Mutating a nanobody against a bacterial cupin

The target is a cupin, or possibly one domain of it, from a Gemmatimonadota bacterium: MAAAREARQNGAAAEAGPDVKRFERPDRRLVFEQGSLEAIKVGGRMIGKGSYGPGWKWSRAAGGGGLPAHVGVVLSGRAKARERAGRETDLLPGDCFHLTTATDLRVVGYRPCEILYVSGVEGLMHKLQRQQ

The starting binder is a nanobody: EVQLVESGGGLVQPGGSLRLSCAASGRSFRRAEMGWFRQAPGKGRELVASISAVLFITYYPDSVEGRFTISRDNAKRMVYLQMNSLRAEDTAVYYCAAHLHDEDTGDTDYWGQGTQVTVSS

Computed backbone of the complex, before any changes:
């Protein structure tokens, strides 16, 4: 009786709920000069969060490797994407963006730029990890 | 549009303190995000503190968090960096910097000439 009650109470309290994770405890974490990149698997999807310090630049961090295709949202700070032809695009908080070509990405201003990655974080991690 | 002159660098023992000052001139100082950067020999220039123009929101990287404090006085056109608990790895040239964003002309950075900080026994 007592043991069965405990089992039922624990089972009812542990009934399945939403899958909840935090980037502070990521499934993968990569730390590099002036930044970090975390990835978590949630609902079968790999999403990521990049934090890039002032002065950070993709071409320096990846050793000249091209920026892999990805979709992201700027959470805070500011960045610029520079195409080979020299055109620059501002990435500001709230911007949703898709980069599919080799571009250079750099932080502007004196605060970190934080980006939520909806897709493509694996490619970013792979290229940055090779430069450690 | 912004000119910056740093002062207050010098030689200090580990565990000591030093206060850097940055005198700013120009019409745009009040709109500028201000920062302190440092560059050690053979390394890239890195931000160590920043403060926003409007709400004076500050940022510090982990390497100096809790040891360095940036402040600004817009009336006196001054920016300060209080550095406490100094370590040998804090040895570098320290630069005051200003970042301006203009909707028409884009982003511009202004730099001071730098002041040497040496932390040594």
């Amino acid at each position: 009786m007592a043991a069965a009650r405990e089992a039922r109470q624990n089972g009812a309290a542990a009934e399945a709920g939403p899958d909840v994770k935090r980037f502070e405890r990521p499934d993968r974490r990569l730390v590099f000069e002036q930044g970090s990149l975390e990835a978590i698997k949630v609902g079968g999807r790999m999403i990521g969060k990049g934090s890039y310090g002032p002065g950070w630049k993709w071409s320096r961090a990846a050793g000249g490797g091209g920026l892999p295709a990805h979709v992201g949202v700027v959470l805070s700070g500011r960045a610029k994407a520079r195409e080979r032809a020299g055109r620059e695009t501002d990435l500001l908080p709230g911007d949703c963006f898709h980069l599919t070509t080799a571009t250079d990405l750099r932080v502007v201003g004196y605060r970190p730029c934080e980006i939520l990655y909806v897709s493509g974080v694996e490619g970013l991690m792979h290229k940055l990890q090779r430069q450690q | 549009e912004v000119q910056l002159v740093e002062s207050g660098g010098g030689l200090v023992q580990p565990g000591g303190s030093l206060r850097l000052s940055c005198a700013a001139s120009g019409r745009s100082f009040r709109r500028a995000e201000m920062g302190w950067f440092r560059q050690a020999p053979g390394k890239g220039r890195e931000l160590v503190a920043s403060i926003s123009a409007v709400l004076f929101i500050t940022y510090y990287p982990d390497s100096v968090e809790g040891r360095f404090t940036i402040s600004r006085d817009n009336a006196k056109r001054m920016v300060y960096l209080q550095m406490n608990s100094l370590r040998a790895e804090d040895t570098a040239v320290y630069y005051c910097a200003a970042h301006l964003h203009d909707e028409d002309t884009g982003d511009t950075d202004y730099w001071g000439q730098g002041t040497q900080v040496t932390v040594s026994s």

Residues are numbered sequentially along each chain, not by an antibody scheme. The nanobody initially gathers framework and CDR side chains around the target's Tyr110, a loop residue, while CDR3 also reaches the target's Arg78 and Lys80. Nothing is measured in a laboratory: the structures and the effects of mutations all come from computer prediction. Each variant is built from and compared with the best design so far, called the reference.

The first variant changes histidine 101 to aspartate in CDR3, where the histidine lies against the target's Arg78 and hydrogen-bonds to it. It is predicted to bind far more weakly. No reliable complex emerges, so an apparently complementary charge is not enough in this setting.

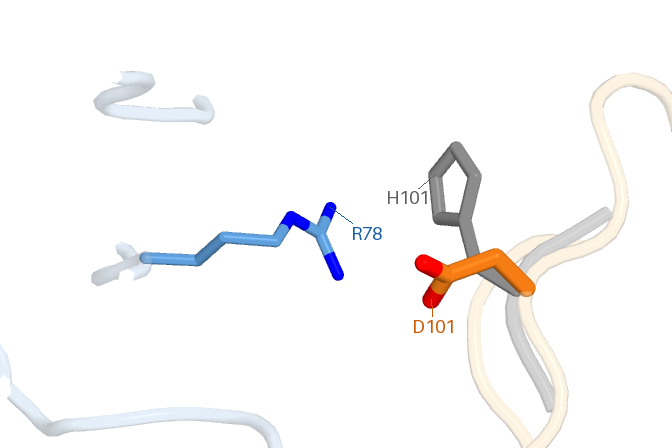
Histidine 101 to aspartate near the target's Arg78, with the old side chain gray, the new one orange and target residues blue. Only one of the repeated predictions is pictured each time, with dashes for its possible hydrogen bonds; the text goes by what most predictions agree on, which may be fewer bonds.

Another variant pairs histidine 99 to serine with aspartate 107 to glutamate. His99 rests on the target's Gly109 and Tyr110, and Asp107 forms salt bridges with the target's Arg78 and Lys80. The calculation strongly disfavors the pair and cannot place the binder with confidence. Losing the ring or lengthening the acid could be responsible.

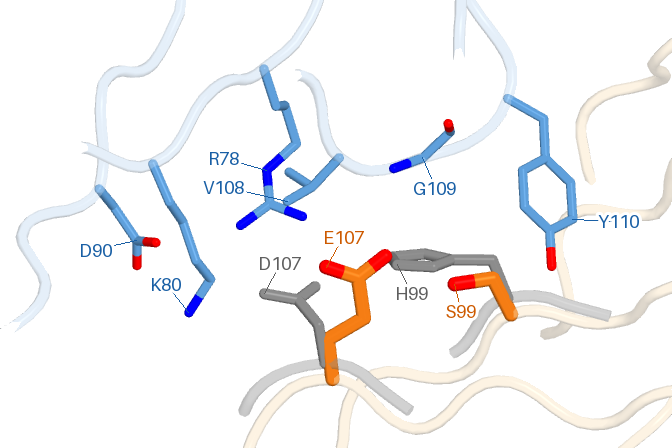
Histidine 99 to serine and aspartate 107 to glutamate, with the target's Arg78, Lys80, Gly109 and Tyr110.

Tyrosine 59 to arginine is combined with alanine 98 to proline. Tyr59, in CDR2, contacts the target's Pro54 and Pro112, while the Ala98 backbone hydrogen-bonds to the target's Tyr110. These mutations are expected to reduce affinity greatly, and the binding mode becomes uncertain. Proline may distort that backbone, and arginine may suit the target's prolines less well than a ring does.

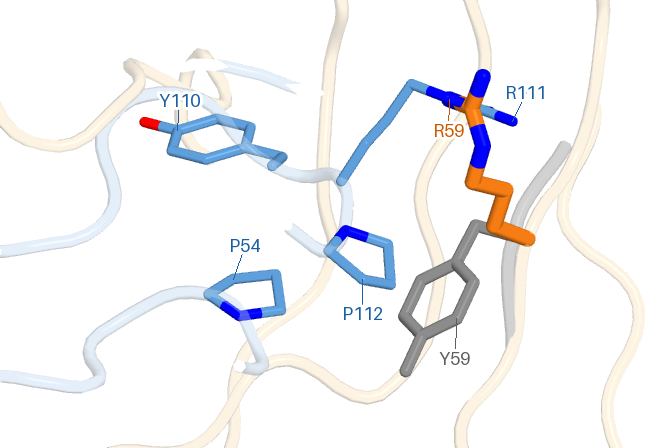
Tyrosine 59 to arginine, with the target's Pro54 and Pro112.

The next variant carries glutamate 33 to leucine, isoleucine 57 to asparagine and aspartate 107 to glutamate. Glu33, in CDR1, hydrogen-bonds to the target's backbone at Tyr110, Ile57 grazes the target's Arg111, and Asp107 makes the salt bridges described above. Binding is predicted to be severely impaired, with no dependable structure. Leucine cannot supply the side-chain hydrogen bond, although Glu107 is also suspect.

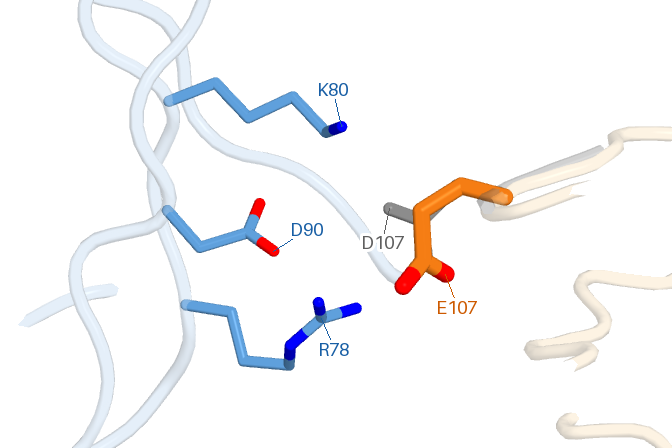
Aspartate 107 to glutamate, with the target's Arg78, Lys80 and Asp90.

Tyrosine 59 to phenylalanine, alanine 97 to glycine and aspartate 107 to proline are then made together. The original residues meet the target's prolines, its Tyr110 and its Arg78–Lys80 pair, respectively. Much weaker binding is predicted, again without a trustworthy complex. Removing a charge while altering CDR3 flexibility is a plausible cause.

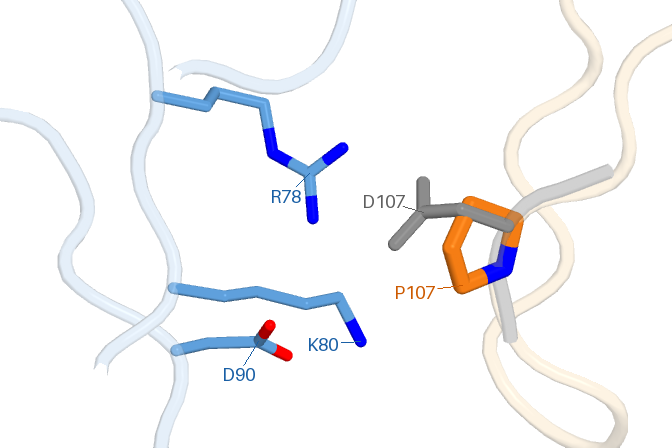
Aspartate 107 to proline, with the target's Arg78, Lys80 and Asp90.

Serine 50 to asparagine is also tried with tyrosine 59 to phenylalanine. Ser50 sits against the target's Tyr110 and hydrogen-bonds to its backbone, while Tyr59 covers the target's prolines. This variant is heavily disfavored by the calculation, which leaves its position unresolved. Asparagine may crowd Tyr110, or the missing hydroxyl at 59 may matter.

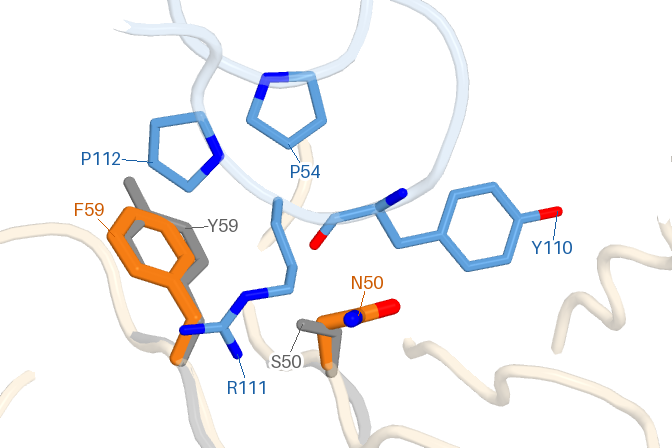
Serine 50 to asparagine and tyrosine 59 to phenylalanine, with the target's Pro54, Tyr110 and Pro112.

Next come leucine 55 to arginine, histidine 99 to tyrosine and histidine 101 to aspartate. Leu55, in CDR2, has no lasting contact, His99 lies on the target's Gly109 and Tyr110, and His101 meets the target's Arg78. The variant is predicted to bind more tightly and becomes the reference.

The binder shifts on the target. Arg55 touches the target's Leu92 and forms a salt bridge with its Asp95. Tyr99 spans the target's Val108 to Tyr110, hydrogen-bonding to that loop, and Asp101 pairs with the target's Arg78, Lys80 and Arg106. Glu33 and Ser50 lose their hydrogen bonds to the target backbone, and Glu33 gains a salt bridge to the target's Arg78. Because Asp101 is disfavored alone, its fit probably depends on one or both accompanying mutations.

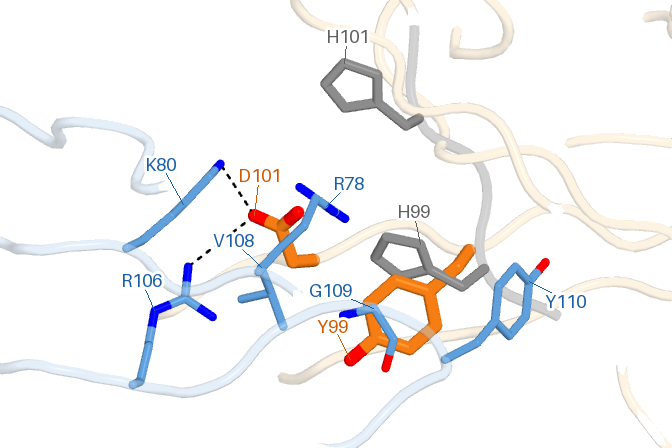
Histidine 99 to tyrosine and histidine 101 to aspartate, with the target's Arg78, Lys80, Arg106 and Val108 to Tyr110.

A single mutation, tyrosine 99 to tryptophan, replaces the ring lying along the target's Val108 to Tyr110. It is expected to reduce affinity sharply and yields no credible complex. The indole is probably too bulky here, and it lacks tyrosine's hydroxyl.

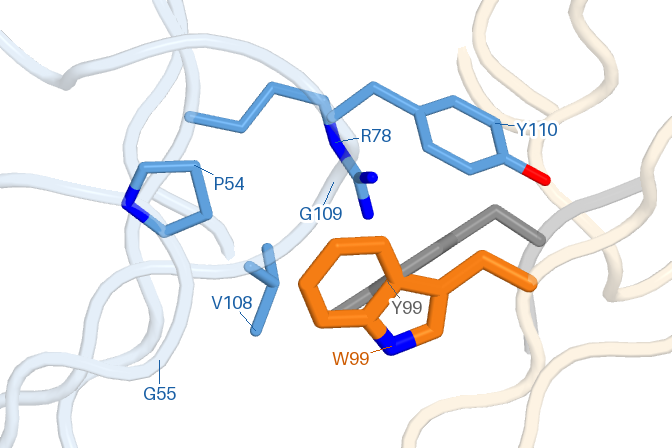
Tyrosine 99 to tryptophan, with the target's Val108, Gly109 and Tyr110.

Glutamate 103 to tyrosine alters a CDR3 residue that forms salt bridges with the target's Lys57 and Arg106 but lies near the target's acidic Glu88 and Asp104. This mutation is predicted to improve binding greatly and enters the reference. Tyr103 packs against the target's Lys57, Arg82, Asp104 and Arg106, hydrogen-bonding to Asp104 and, through its backbone, to Lys57. A neutral ring probably suits this mixed patch by lying along the long basic side chains without repelling the acids. The gain comes despite the loss of Asp101's salt bridge to the target's Arg78 and Tyr99's hydrogen bond to the target's Gly109.

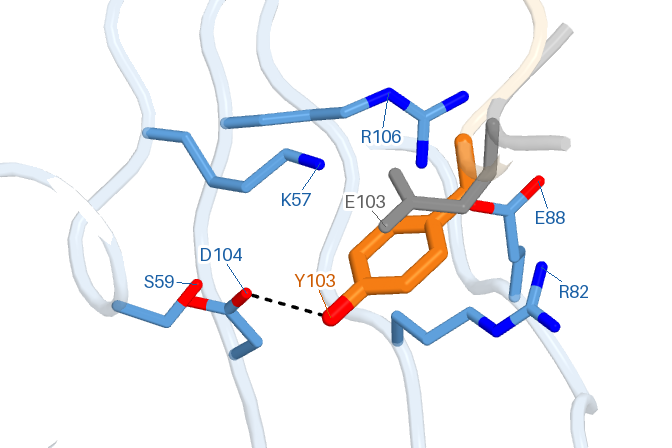
Glutamate 103 to tyrosine, with the target's Lys57, Arg82, Glu88, Asp104 and Arg106.

Serine 52 to leucine, valine 54 to aspartate and tyrosine 59 to methionine all fall in CDR2. In the reference, Ser52 touches the target's Arg78, Val54 its Asp90 and Leu92, and Tyr59 its Arg111. The calculation disfavors this variant by a wide margin. Leu52 adds contact with the target's Leu92 and Met59 still reaches Arg111, but Asp54 gives up valine's packing and sits near the target's Asp90. Repulsion between the acids is a likely contributor.

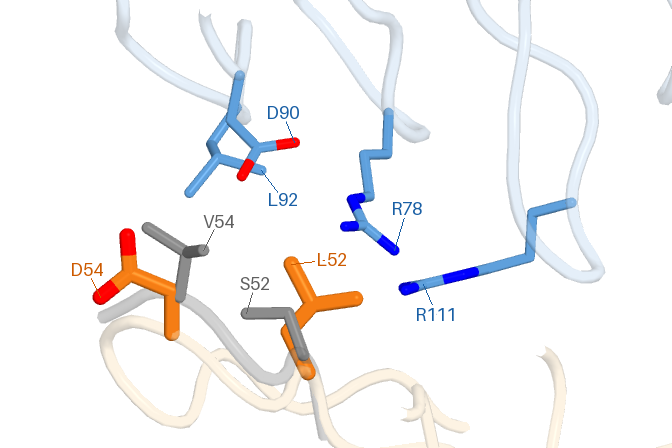
Serine 52 to leucine and valine 54 to aspartate, with the target's Arg78, Asp90 and Leu92.

In the same loop, serine 52 to threonine accompanies isoleucine 57 to serine. Ser52 contacts the target's Arg78, and Ile57 now rests on the target's Leu92 and Pro93. The pair is expected to enhance affinity and is carried forward. Thr52 keeps the Arg78 contact, while Ser57 only brushes its neighbors. Elsewhere, Glu33 gains a backbone hydrogen bond to the target's Tyr110, Ser50 packs against that residue, and Tyr99 recovers its bond to the target's Gly109. The local contacts do not explain the gain, which may come from better seating around Tyr110.

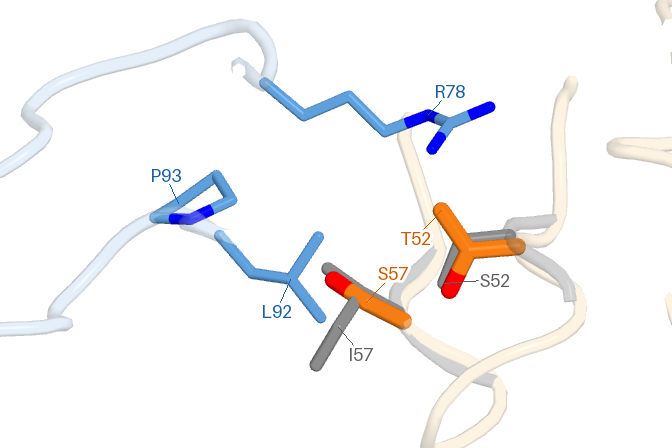
Serine 52 to threonine and isoleucine 57 to serine, with the target's Arg78, Leu92 and Pro93.

Arginine 55 to asparagine is joined by alanine 98 to isoleucine and aspartate 109 to tyrosine. Arg55 engages the target's Leu92 and Asp95, the Ala98 backbone bonds to the target's Tyr110, and Asp109 no longer has a steady partner. This variant is predicted to bind more weakly. Ile98 preserves the backbone bond and Tyr109 adds packing on Tyr110, but Asn55 loses the salt bridge and scarcely reaches Leu92. That loss may outweigh the added contact.

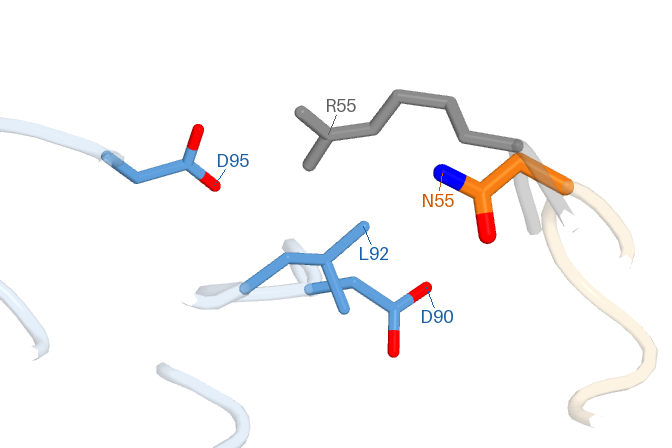
Arginine 55 to asparagine, with the target's Leu92 and Asp95.

Another combination is serine 50 to arginine, tyrosine 59 to aspartate and aspartate 104 to phenylalanine. Ser50 contacts the target's Tyr110, Tyr59 its Arg111, and the binder's Asp104 forms a salt bridge with the target's Arg82. A large drop in affinity is expected, and no convincing complex is found. Arginine may be too large beside Tyr110, though the three effects cannot be separated.

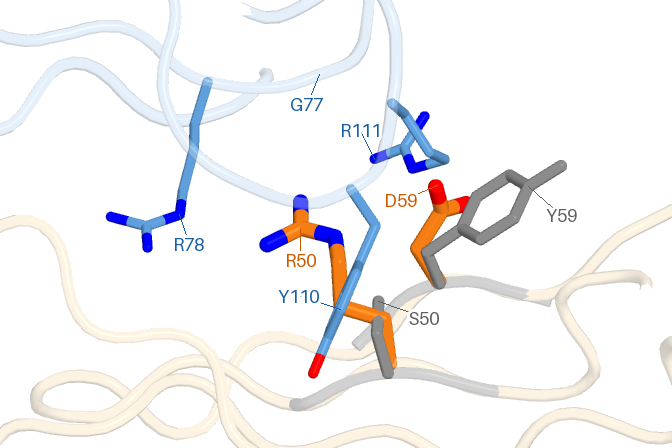
Serine 50 to arginine and tyrosine 59 to aspartate, with the target's Tyr110 and Arg111.

Methionine 34 to isoleucine is paired with aspartate 104 to arginine. Met34 only skims the target's Tyr110, while Asp104 pairs with the target's Arg82. Predicted binding is essentially unchanged, and the reference stands. Ile34 remains marginal, Arg104 finds no stable partner, and Glu33's backbone bond and Ser50's packing at Tyr110 lapse. The salt bridge to Arg82 therefore appears dispensable.

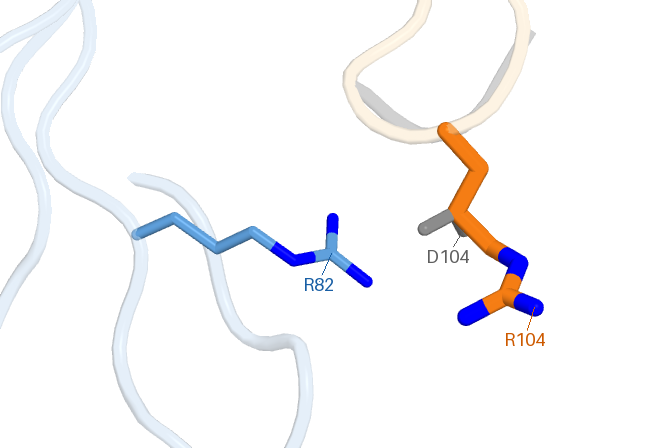
Aspartate 104 to arginine, with the target's Arg82.

Tyrosine 99 to proline changes a residue that both covers and hydrogen-bonds to the target's Val108 to Tyr110 stretch. The mutation is predicted to impair binding drastically, leaving the arrangement of the complex in doubt. Proline removes the aromatic ring and the backbone NH, and either loss could be the cause.

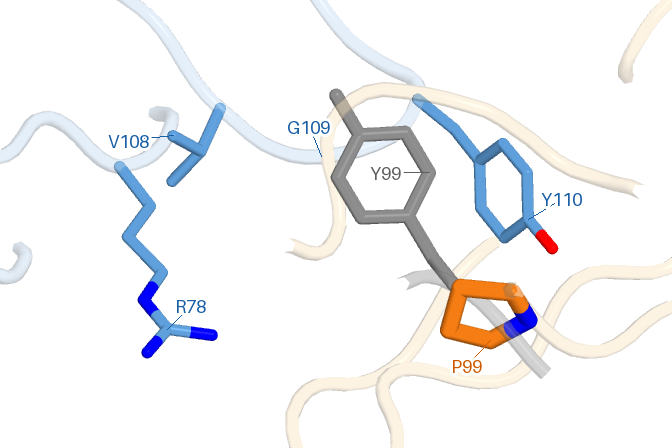
Tyrosine 99 to proline, with the target's Val108, Gly109 and Tyr110.

The best design overall carries Thr52, Arg55, Ser57, Tyr99, Asp101 and Tyr103. It has a confidently modelled interface and is predicted to bind far more tightly than the starting nanobody: EVQLVESGGGLVQPGGSLRLSCAASGRSFRRAEMGWFRQAPGKGRELVASITAVRFSTYYPDSVEGRFTISRDNAKRMVYLQMNSLRAEDTAVYYCAAYLDDYDTGDTDYWGQGTQVTVSS

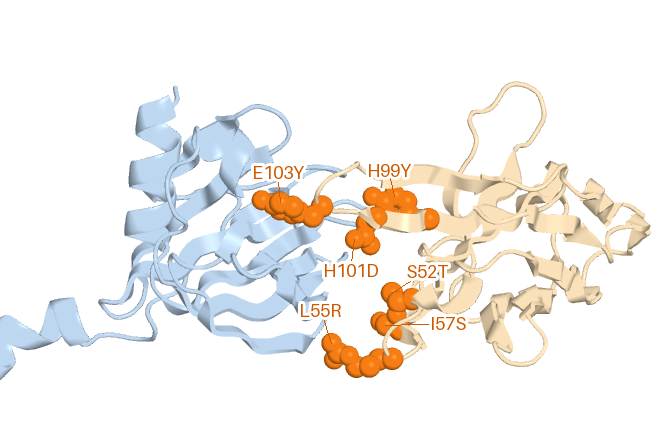
The final complex, with the target pale blue, the binder pale orange and the mutated side chains as orange spheres.

The predictions favor a binder that encloses the target's Tyr110, using Glu33, Phe37, Leu47, a small residue at 50 and the backbone of Ala97 to Tyr99. Tyrosine is strongly preferred to tryptophan or proline at 99, and to glutamate at 103, where its neutral ring faces mixed charges. Aspartate at 101, facing the target's Lys80 and Arg106, is favored only alongside Tyr99 and Arg55, the latter reaching the target's Asp95. Threonine at 52 and serine at 57 are favored as a pair, while the binder's position 104 appears tolerant. On the weaker evidence of combined mutations, the predictions argue against enlarging residue 50, placing an acid at 54, shortening Arg55 or replacing Tyr59.